Editing a nanobody against a mycobacterial HicB family protein

The target is a HicB family protein from Mycobacterium: MRTETREGVVALTTAFTAVATRGDRYWLVHVPELDQYTQARNLAEVEPMARDLIALLKEIPDDSFQLDVRIELPEHVRHHLELARKYSEDAARAQAESARERRAAARELKAGTHSPRHRHSARYFTPARAAALGVNDSGPK

The starting nanobody, numbered sequentially along its chain, is: QLQLVESGGGLVQAGGSMRLSCAASRNVARSAVGWHRQAPGKQRELVAKIDIFGTDYADSVKGRFTISRDNTKNTVYLQMNSLKVEDTAVYYCAAGAAFSGWSYWGQGTQVTVSS

The two are predicted to dock like this:
């Protein structure tokens, strides 16, 4: 008996929105479709408080409608949080770059210490050869 | 949809105590629930209220009346102590949302305080 009205019907006509914004001591919860307000002590209470408000005012069961819960932070607060995340990522990247440069230095010392003192190529050769050994530092890039 | 039924009223002598009950047909833990009273010839007045933030009382009953809620029974109580003849009234239970007034009402229970 359950026909499929489901495929042919979009259930948007029974949807409400709860917009929670931070107040001084509580979250203020606005249901714009009713232009009505309630409050929540914490974010976990936003949805049940909004459902109770809607159910009472519309005289419908509190599970008979869709509810879209949106949490808004002030833009300056959100901006600070985004910057903190970016700085954390930058610090991690800088640590990785430092480690990479330390490994490169260690590799160059290892190559150099195997070169005997008869580094005849360095004392014996032209500037172009010296560049190939190290002054061009972008040698084996 | 929501139904409220008061009980516990009756006759009591001044100085006595009485407890009213308001049974709700569904969970009211997140609703504001209030006891109101109307004496003969007077306007109905809010006596006590309970919501998620706490309780509040009319000045005339502070220290004598206590509102409480048992969410496992969907029931709100009004404990009335040190009753006075002036407390004689029909007592109503009502429920509503925090900022939207009282949407549901019981039918009332009579409290009569004799001297």
């Amino acid at each position: 008996m359950r026909t499929e009205t489901r495929e042919g019907v979009v259930a948007l006509t029974t949807a409400f929105t709860a917009v929670a914004t931070r107040g001084d001591r509580y979250w203020l919860v606005h249901v714009p479709e009713l232009d009505q307000y309630t409050q929540a002590r914490n974010l976990a209470e936003v949805e049940p408080m909004a459902r109770d408000l809607i159910a009472l005012l519309k005289e419908i069961p509190d599970d008979s409608f869709q509810l879209d819960v949106r949490i808004e932070l002030p833009e300056h607060v959100r901006h600070h949080l985004e910057l903190a995340r970016k700085y954390s990522e930058d610090a991690a990247r800088a640590q990785a770059e430092s480690a990479r440069e330390r490994r490169a230095a260690a590799r160059e010392l290892k190559a150099g210490t195997h070169s005997p003192r008869h580094r005849h190529s360095a004392r014996y050769f032209t500037p172009a050869r010296a560049a190939a050994l190290g002054v061009n530092d972008s040698g084996p890039k | 949809q929501l139904q409220l039924v008061e009980s516990g009223g009756g006759l009591v002598q001044a100085g006595g105590s009485m407890r009213l009950s308001c049974a709700a047909s569904r969970n009211v833990a997140r609703s504001a629930v209030g006891w109101h009273r109307q004496a003969p010839g007077k306007q109905r007045e809010l006596v006590a209220k309970i919501d998620i933030f706490g309780t509040d009382y009319a000045d005339s009953v502070k220290g004598r009346f206590t509102i409480s809620r048992d969410n496992t029974k969907n029931t709100v109580y009004l404990q009335m102590n040190s009753l006075k003849v002036e407390d004689t009234a029909v007592y109503y239970c009502a429920a509503g949302a925090a900022f939207s007034g009282w949407s549901y009402w019981g039918q009332g229970t009579q409290v009569t305080v004799s001297s």

All structures and binding effects described here are predicted by computation, not measured.

The first round makes Arg26His + Ser31Lys + Ile52Pro, and the variant is predicted to perform far worse than its parent, the starting nanobody. In the parent, Ser31 of CDR1 hydrogen-bonds to target Asp52, which Arg26 only grazes. Binder Ile52, in CDR2, rests on target Met49 and makes a backbone hydrogen bond to target Arg41. Proline restricts the backbone and may disturb this arrangement, but the variant cannot be placed reliably on the target.

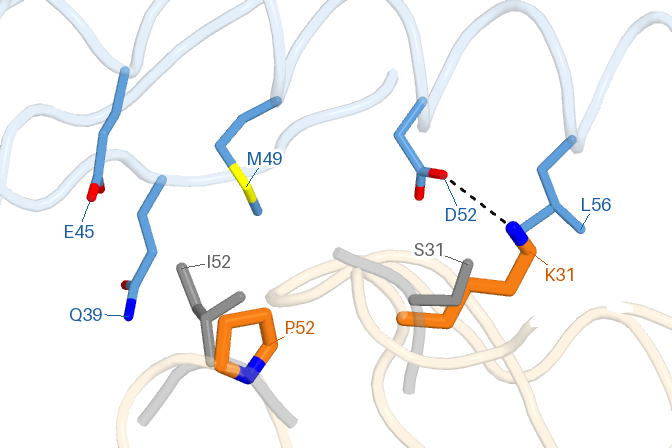
Ile52Pro and Ser31Lys near target Met49, Asp52 and Leu56, with old side chains gray, new ones orange and target residues blue. Here and below, any dashes link polar atoms that lie close in one sampled model; a bond that most other predictions lack is treated as absent in the text.

Round two compares Ser31Lys + Ala98Pro with the same parent, and the computed outcome is negative for binding. A long, charged side chain replaces the serine bonded to target Asp52, while proline replaces a CDR3 alanine that brushes target Thr38. No dependable model of the complex emerges to show which edit is responsible.

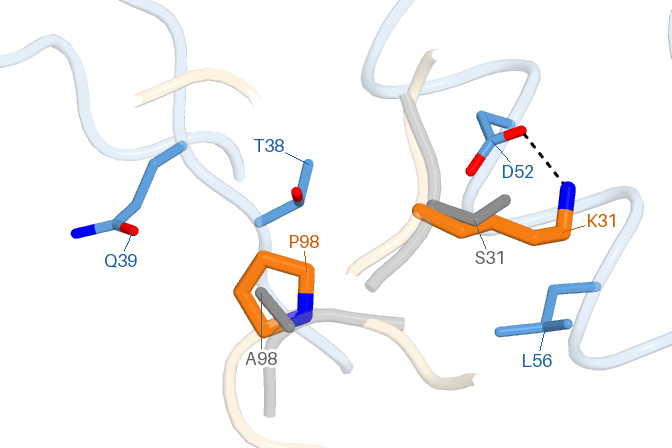
Ser31Lys and Ala98Pro beside target Thr38, Gln39, Asp52 and Leu56.

Relative to the parent, Arg30Tyr + Phe53Leu + Phe99Thr is predicted to strongly disfavor complex formation. Binder Arg30 lies along Pro48, Met49 and Asp52 of a target helix. Binder Phe53 meets target Tyr26, Gln39 and Arg41, and binder Phe99 covers the target strand from Tyr37 to Gln39. Removing both rings plausibly costs packing surface, although the variant's position is uncertain.

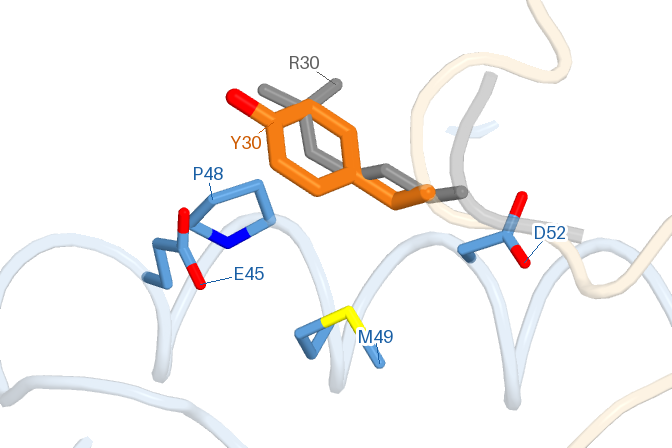
Arg30Tyr with target Glu45, Pro48, Met49 and Asp52.

Round four examines Ile52Trp + Phe53Tyr + Phe99Glu. Predicted binding is greatly diminished. The edits bring a bulky indole to the site on target Met49, a hydroxyl to the ring by target Tyr26, and a negative charge to the site on the target strand. Crowding or the cost of burying polar groups could be responsible, but no trustworthy structure settles the matter.

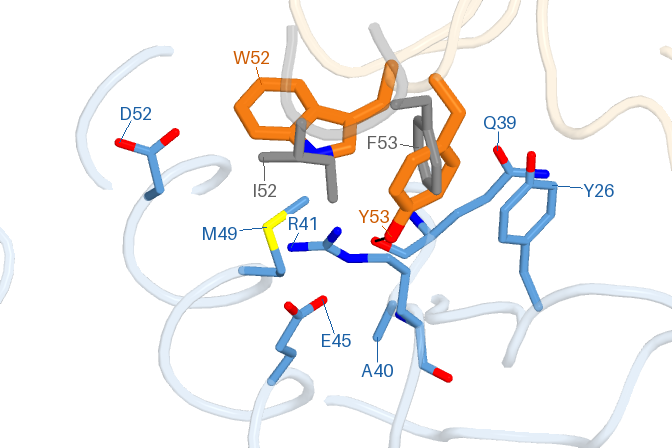
Phe53Tyr and Ile52Trp among target Tyr26, Gln39, Arg41 and Met49.

In round five, Ser31Lys + Ala98Pro + Phe99Gly is predicted to perform better than the parent. Binder Lys31 replaces the serine's hydrogen bond with a salt bridge to target Asp52 and also reaches target Leu56. Binder Pro98 settles against target Met49, while Gly99 gives up the ring's packing and only skims target Gln39. Elsewhere, binder Ile52 gains packing against target Arg41, Ser100 loses its hydrogen bond to target Gln36, and Tyr104 loses its packing against target Glu59.

This variant differs from that of round two only by Phe99Gly, so glycine makes the difference in this setting. Its flexible backbone may let the loop accommodate the neighboring proline. All three edits pass into the new parent.

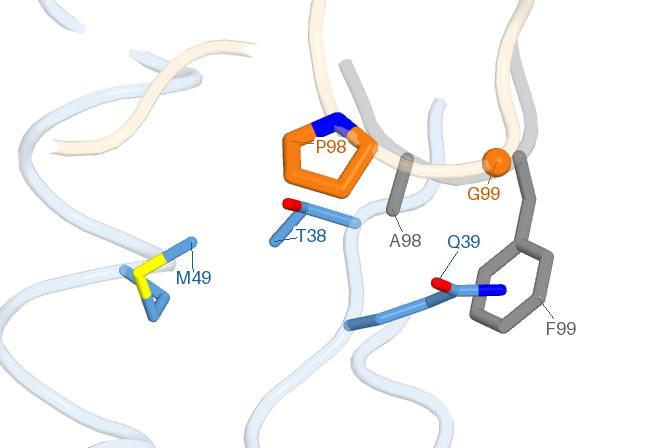
Phe99Gly and Ala98Pro near target Thr38, Gln39 and Met49, with the two binders superimposed.

For Ile52Ala + Pro98Gln, the computed outcome in round six is strongly negative for binding. Both original side chains touch target Met49, whose flexible, nonpolar chain suits hydrocarbon neighbors. Shortening one and making the other polar probably weakens this patch, though the new contacts cannot be established.

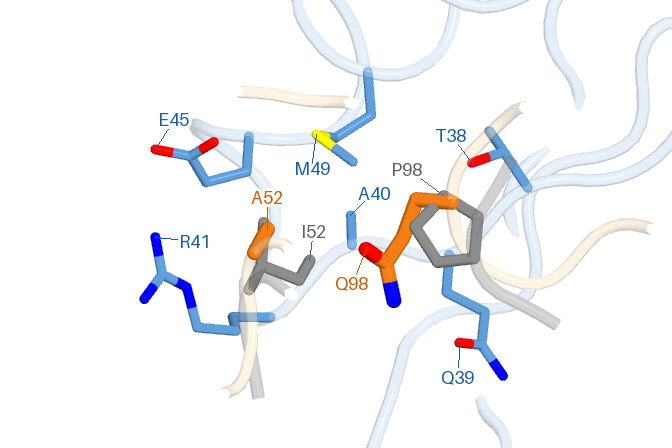
Pro98Gln and Ile52Ala around target Thr38, Arg41 and Met49.

Relative to the parent, Lys31Ser + Ser103Tyr seems to favor complex formation in the round seven prediction. Binder Ser103 has no stable contact, whereas Tyr103 lies against target Gln36, Leu56 and Leu57 and hydrogen-bonds to that glutamine. Tyrosine suits this mixed surface, offering a ring to the leucines and a polar group to the amide. The restored Ser31 again hydrogen-bonds to target Asp52, and binder Arg26 takes over the salt bridge from Lys31. The contributions of the two edits cannot be separated, and both are carried forward in the new parent.

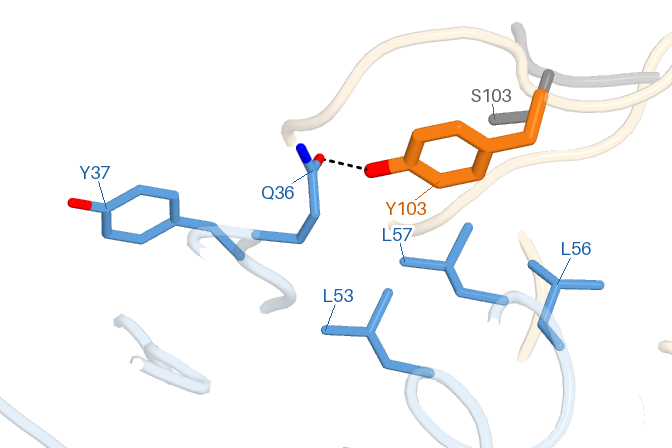
Ser103Tyr with target Gln36, Tyr37, Leu53, Leu56 and Leu57.

Round eight examines Gly96Asp + Tyr103Phe + Tyr104Phe. Modelled binding is sharply reduced. In the parent, Tyr104 leans on target Leu56 and hydrogen-bonds to its backbone and to target Glu59. Phenylalanine lacks the hydroxyl for such bonds, here or at position 103, and Asp96 adds charge where glycine just reaches target Leu56. Either effect could explain why no convincing complex is found.

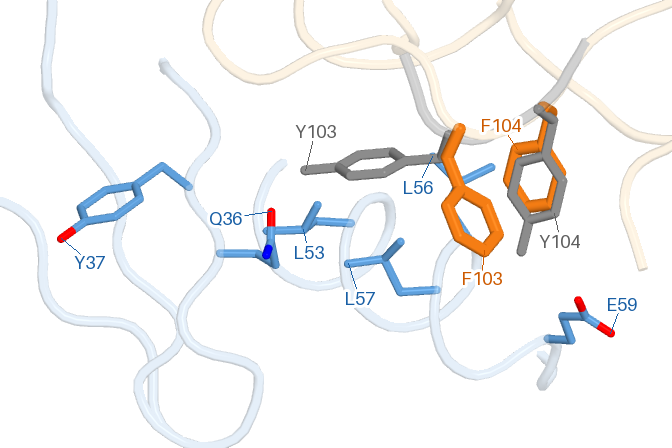
Tyr103Phe and Tyr104Phe, overlaid on the parent's pose, near target Gln36, Leu56, Leu57 and Glu59.

The Arg30Ser + Tyr103Gln + Tyr104Gln variant is expected to perform far worse than the parent. Glutamine can form hydrogen bonds but offers no aromatic face to target Leu56 and Leu57, and serine lacks arginine's reach along the target helix. Lost packing is a reasonable inference, although the variant's binding mode is unresolved.

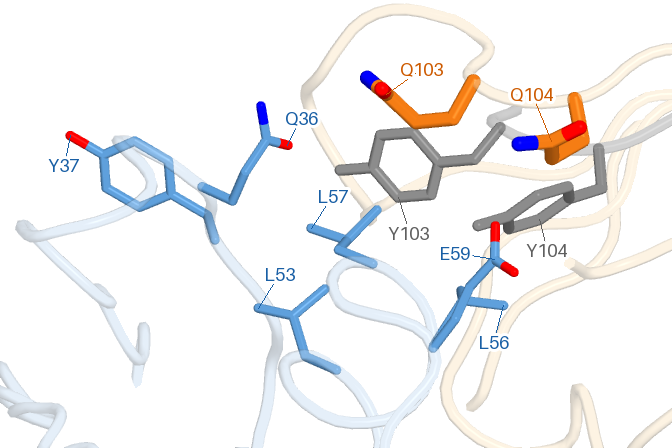
Tyr103Gln and Tyr104Gln beside target Gln36, Leu56, Leu57 and Glu59.

Round ten sets Ala32Leu + Ile52Val + Tyr103Ile against the parent, and the computed outcome is negative for binding. Binder position 32 makes no lasting contact before or after. Val52 keeps target Met49 but loses both packing and the backbone hydrogen bond with target Arg41. Ile103 keeps target Leu57 but releases target Gln36 and Leu56, and binder Ala97 leaves target Thr38. New contacts, from binder Phe53 to target Ala40 and from binder Pro98 to target Thr38 and Gln39, apparently do not compensate.

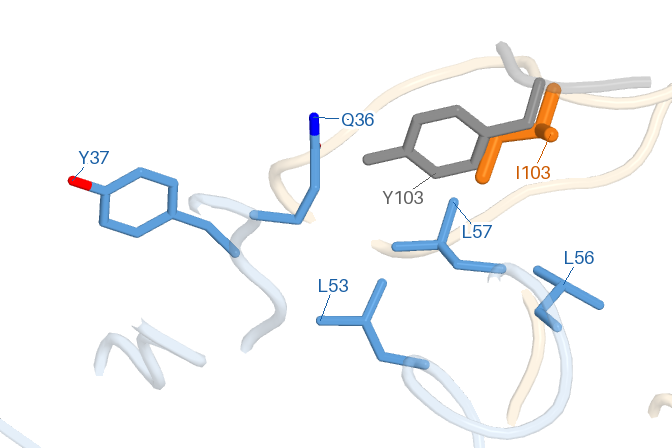
Tyr103Ile with target Gln36, Leu56 and Leu57.

Compared with the parent, Arg30Lys + Tyr104Pro is predicted to heavily disfavor complex formation. Lysine keeps a positive charge near target Asp52 but lacks arginine's broad, flat end. Proline cannot reproduce the tyrosine's hydrogen bonds to target Leu56 and Glu59, and it may distort the end of CDR3. Without a reliable pose, these remain possibilities.

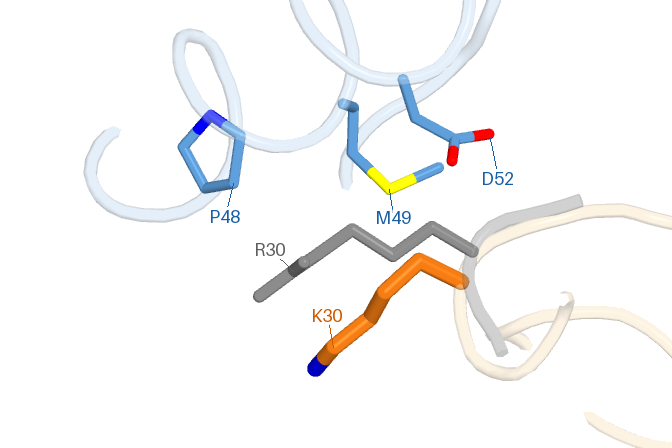
Arg30Lys, overlaid on the parent's pose, beside target Pro48, Met49 and Asp52.

Round twelve examines Ser31Gly + Ala97Glu + Gly99Ala. Predicted binding falls steeply. Gly31 lacks the hydroxyl that suits target Asp52, Glu97 puts a long acidic chain where a methyl group meets target Thr38, and Ala99 reduces backbone freedom near target Gln39. The loop may need small, adaptable residues here, but the modelled complex is too uncertain to confirm it.

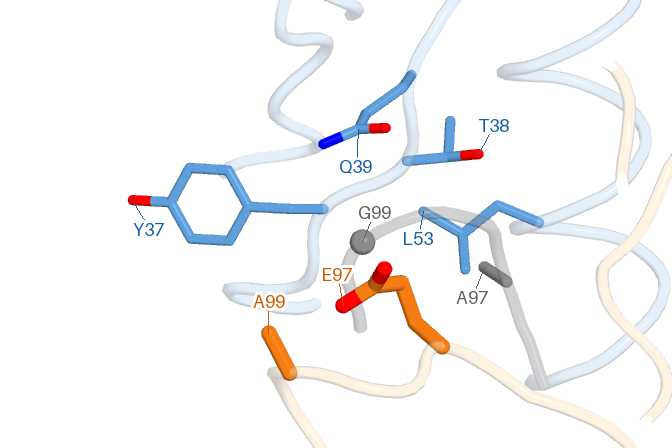
Ala97Glu and Gly99Ala, overlaid on the parent's pose, near target Tyr37, Thr38 and Gln39.

Against the target, Arg30Tyr + Pro98Tyr + Tyr103Ile is predicted to fare far worse than the parent. Binder Arg30 and Pro98 both border target Met49, so large rings at these positions could crowd it. Isoleucine also has no side-chain group that can hydrogen-bond to target Gln36. The variant's own contacts are undetermined.

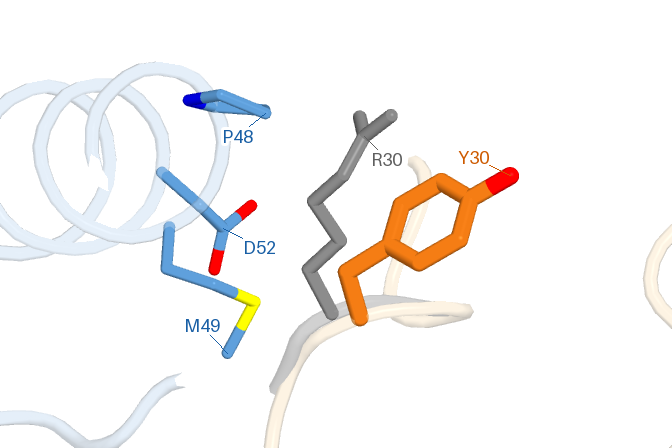
Arg30Tyr, overlaid on the parent's pose, with target Pro48, Met49 and Asp52.

For Arg30Trp + Ile52Glu, the computed outcome is strongly negative for binding. A rigid indole replaces the flexible arginine along the target helix, and a carboxylate replaces the hydrocarbon against target Met49 and Arg41. Glutamate could in principle pair with that target arginine, but it is a poor partner for methionine, and no credible arrangement is found.

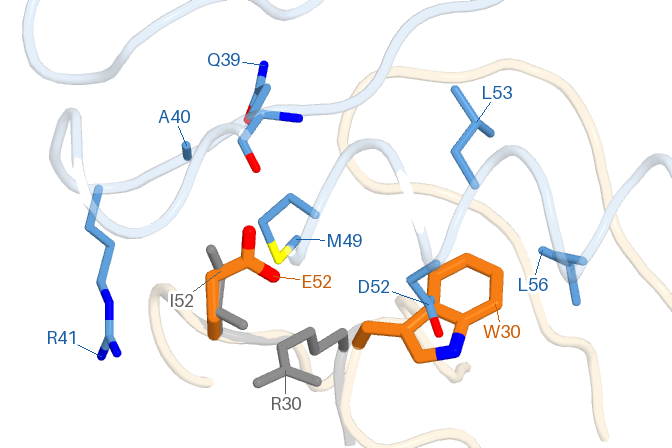
Arg30Trp and Ile52Glu, overlaid on the parent's pose, near target Arg41, Met49 and Asp52.

Relative to the parent, Arg26Ser + Gly99Met + Tyr104Val is expected to greatly disfavor complex formation. Binder Ser26 loses the salt bridge to target Asp52 and the contact with target Leu56. Val104 still touches that leucine but makes none of the tyrosine's hydrogen bonds. Binder Met99 gains packing against target Gln39, as does Phe53 against target Ala40. However, binder Ile52 loses its backbone hydrogen bond to target Arg41, and Ala97 and Tyr103 no longer rest on target Thr38 and Gln36, respectively. The losses appear to outweigh the added packing.

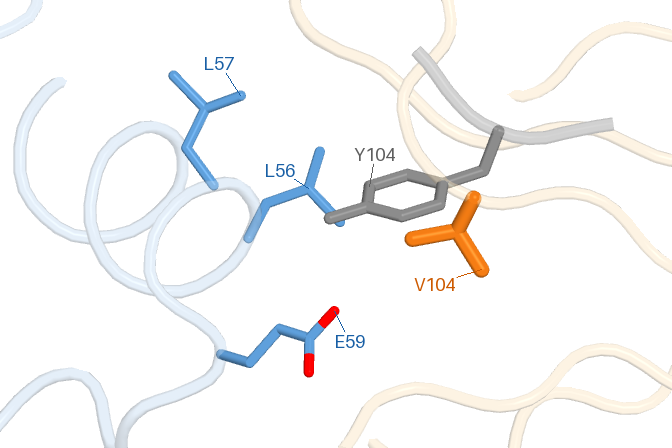
Tyr104Val beside target Leu56, Leu57 and Glu59.

Round sixteen examines Arg30Tyr + Phe53Arg. Computed binding is greatly diminished. Tyrosine again replaces the arginine along the target helix, while Arg53 substitutes a positive charge for the ring against target Tyr26, Gln39 and Arg41. Repulsion from target Arg41 is plausible, though there is no well-defined complex in which to check it.

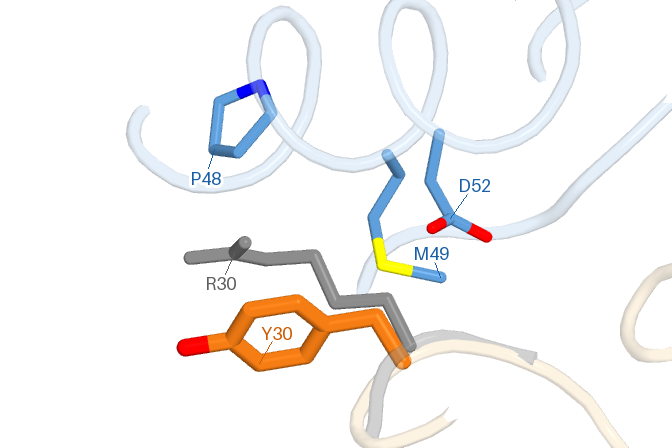
Arg30Tyr, overlaid on the parent's pose, next to target Pro48, Met49 and Asp52.

The best design is the one from round seven. It differs from the start by Ala98Pro + Phe99Gly + Ser103Tyr and is predicted to bind far better, with a confidently modelled interface. Its sequence is: QLQLVESGGGLVQAGGSMRLSCAASRNVARSAVGWHRQAPGKQRELVAKIDIFGTDYADSVKGRFTISRDNTKNTVYLQMNSLKVEDTAVYYCAAGAPGSGWYYWGQGTQVTVSS

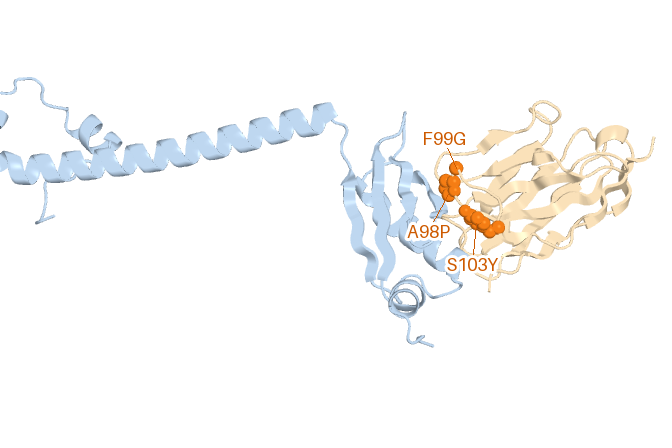
The whole final complex, with the target pale blue, the binder pale orange and side chains that differ from the start as orange spheres.

The predictions favor a binder that covers the target's nonpolar helical residues and bonds to the polar groups around them. Tyrosines at binder positions 103 and 104 do both, covering target Leu56 and Leu57 while bonding to target Gln36, Glu59 and the Leu56 backbone. Target Met49 is best served by the binder's long Arg30 and nonpolar Ile52 and Pro98, with a small Ala97 and a flexible Gly99 flanking the proline. Target Asp52 takes a hydrogen bond from binder Ser31 and a salt bridge from Arg26, and binder Phe53 presents an aromatic face to target Tyr26, Gln39 and Arg41.

The predictions disfavor variants with aromatic rings at binder position 30, acidic residues at 52, 96, 97 or 99, or replacements for Ile52, Phe53, Tyr103 or Tyr104. Because those edits all come in combinations, they are cautions rather than rules for single residues.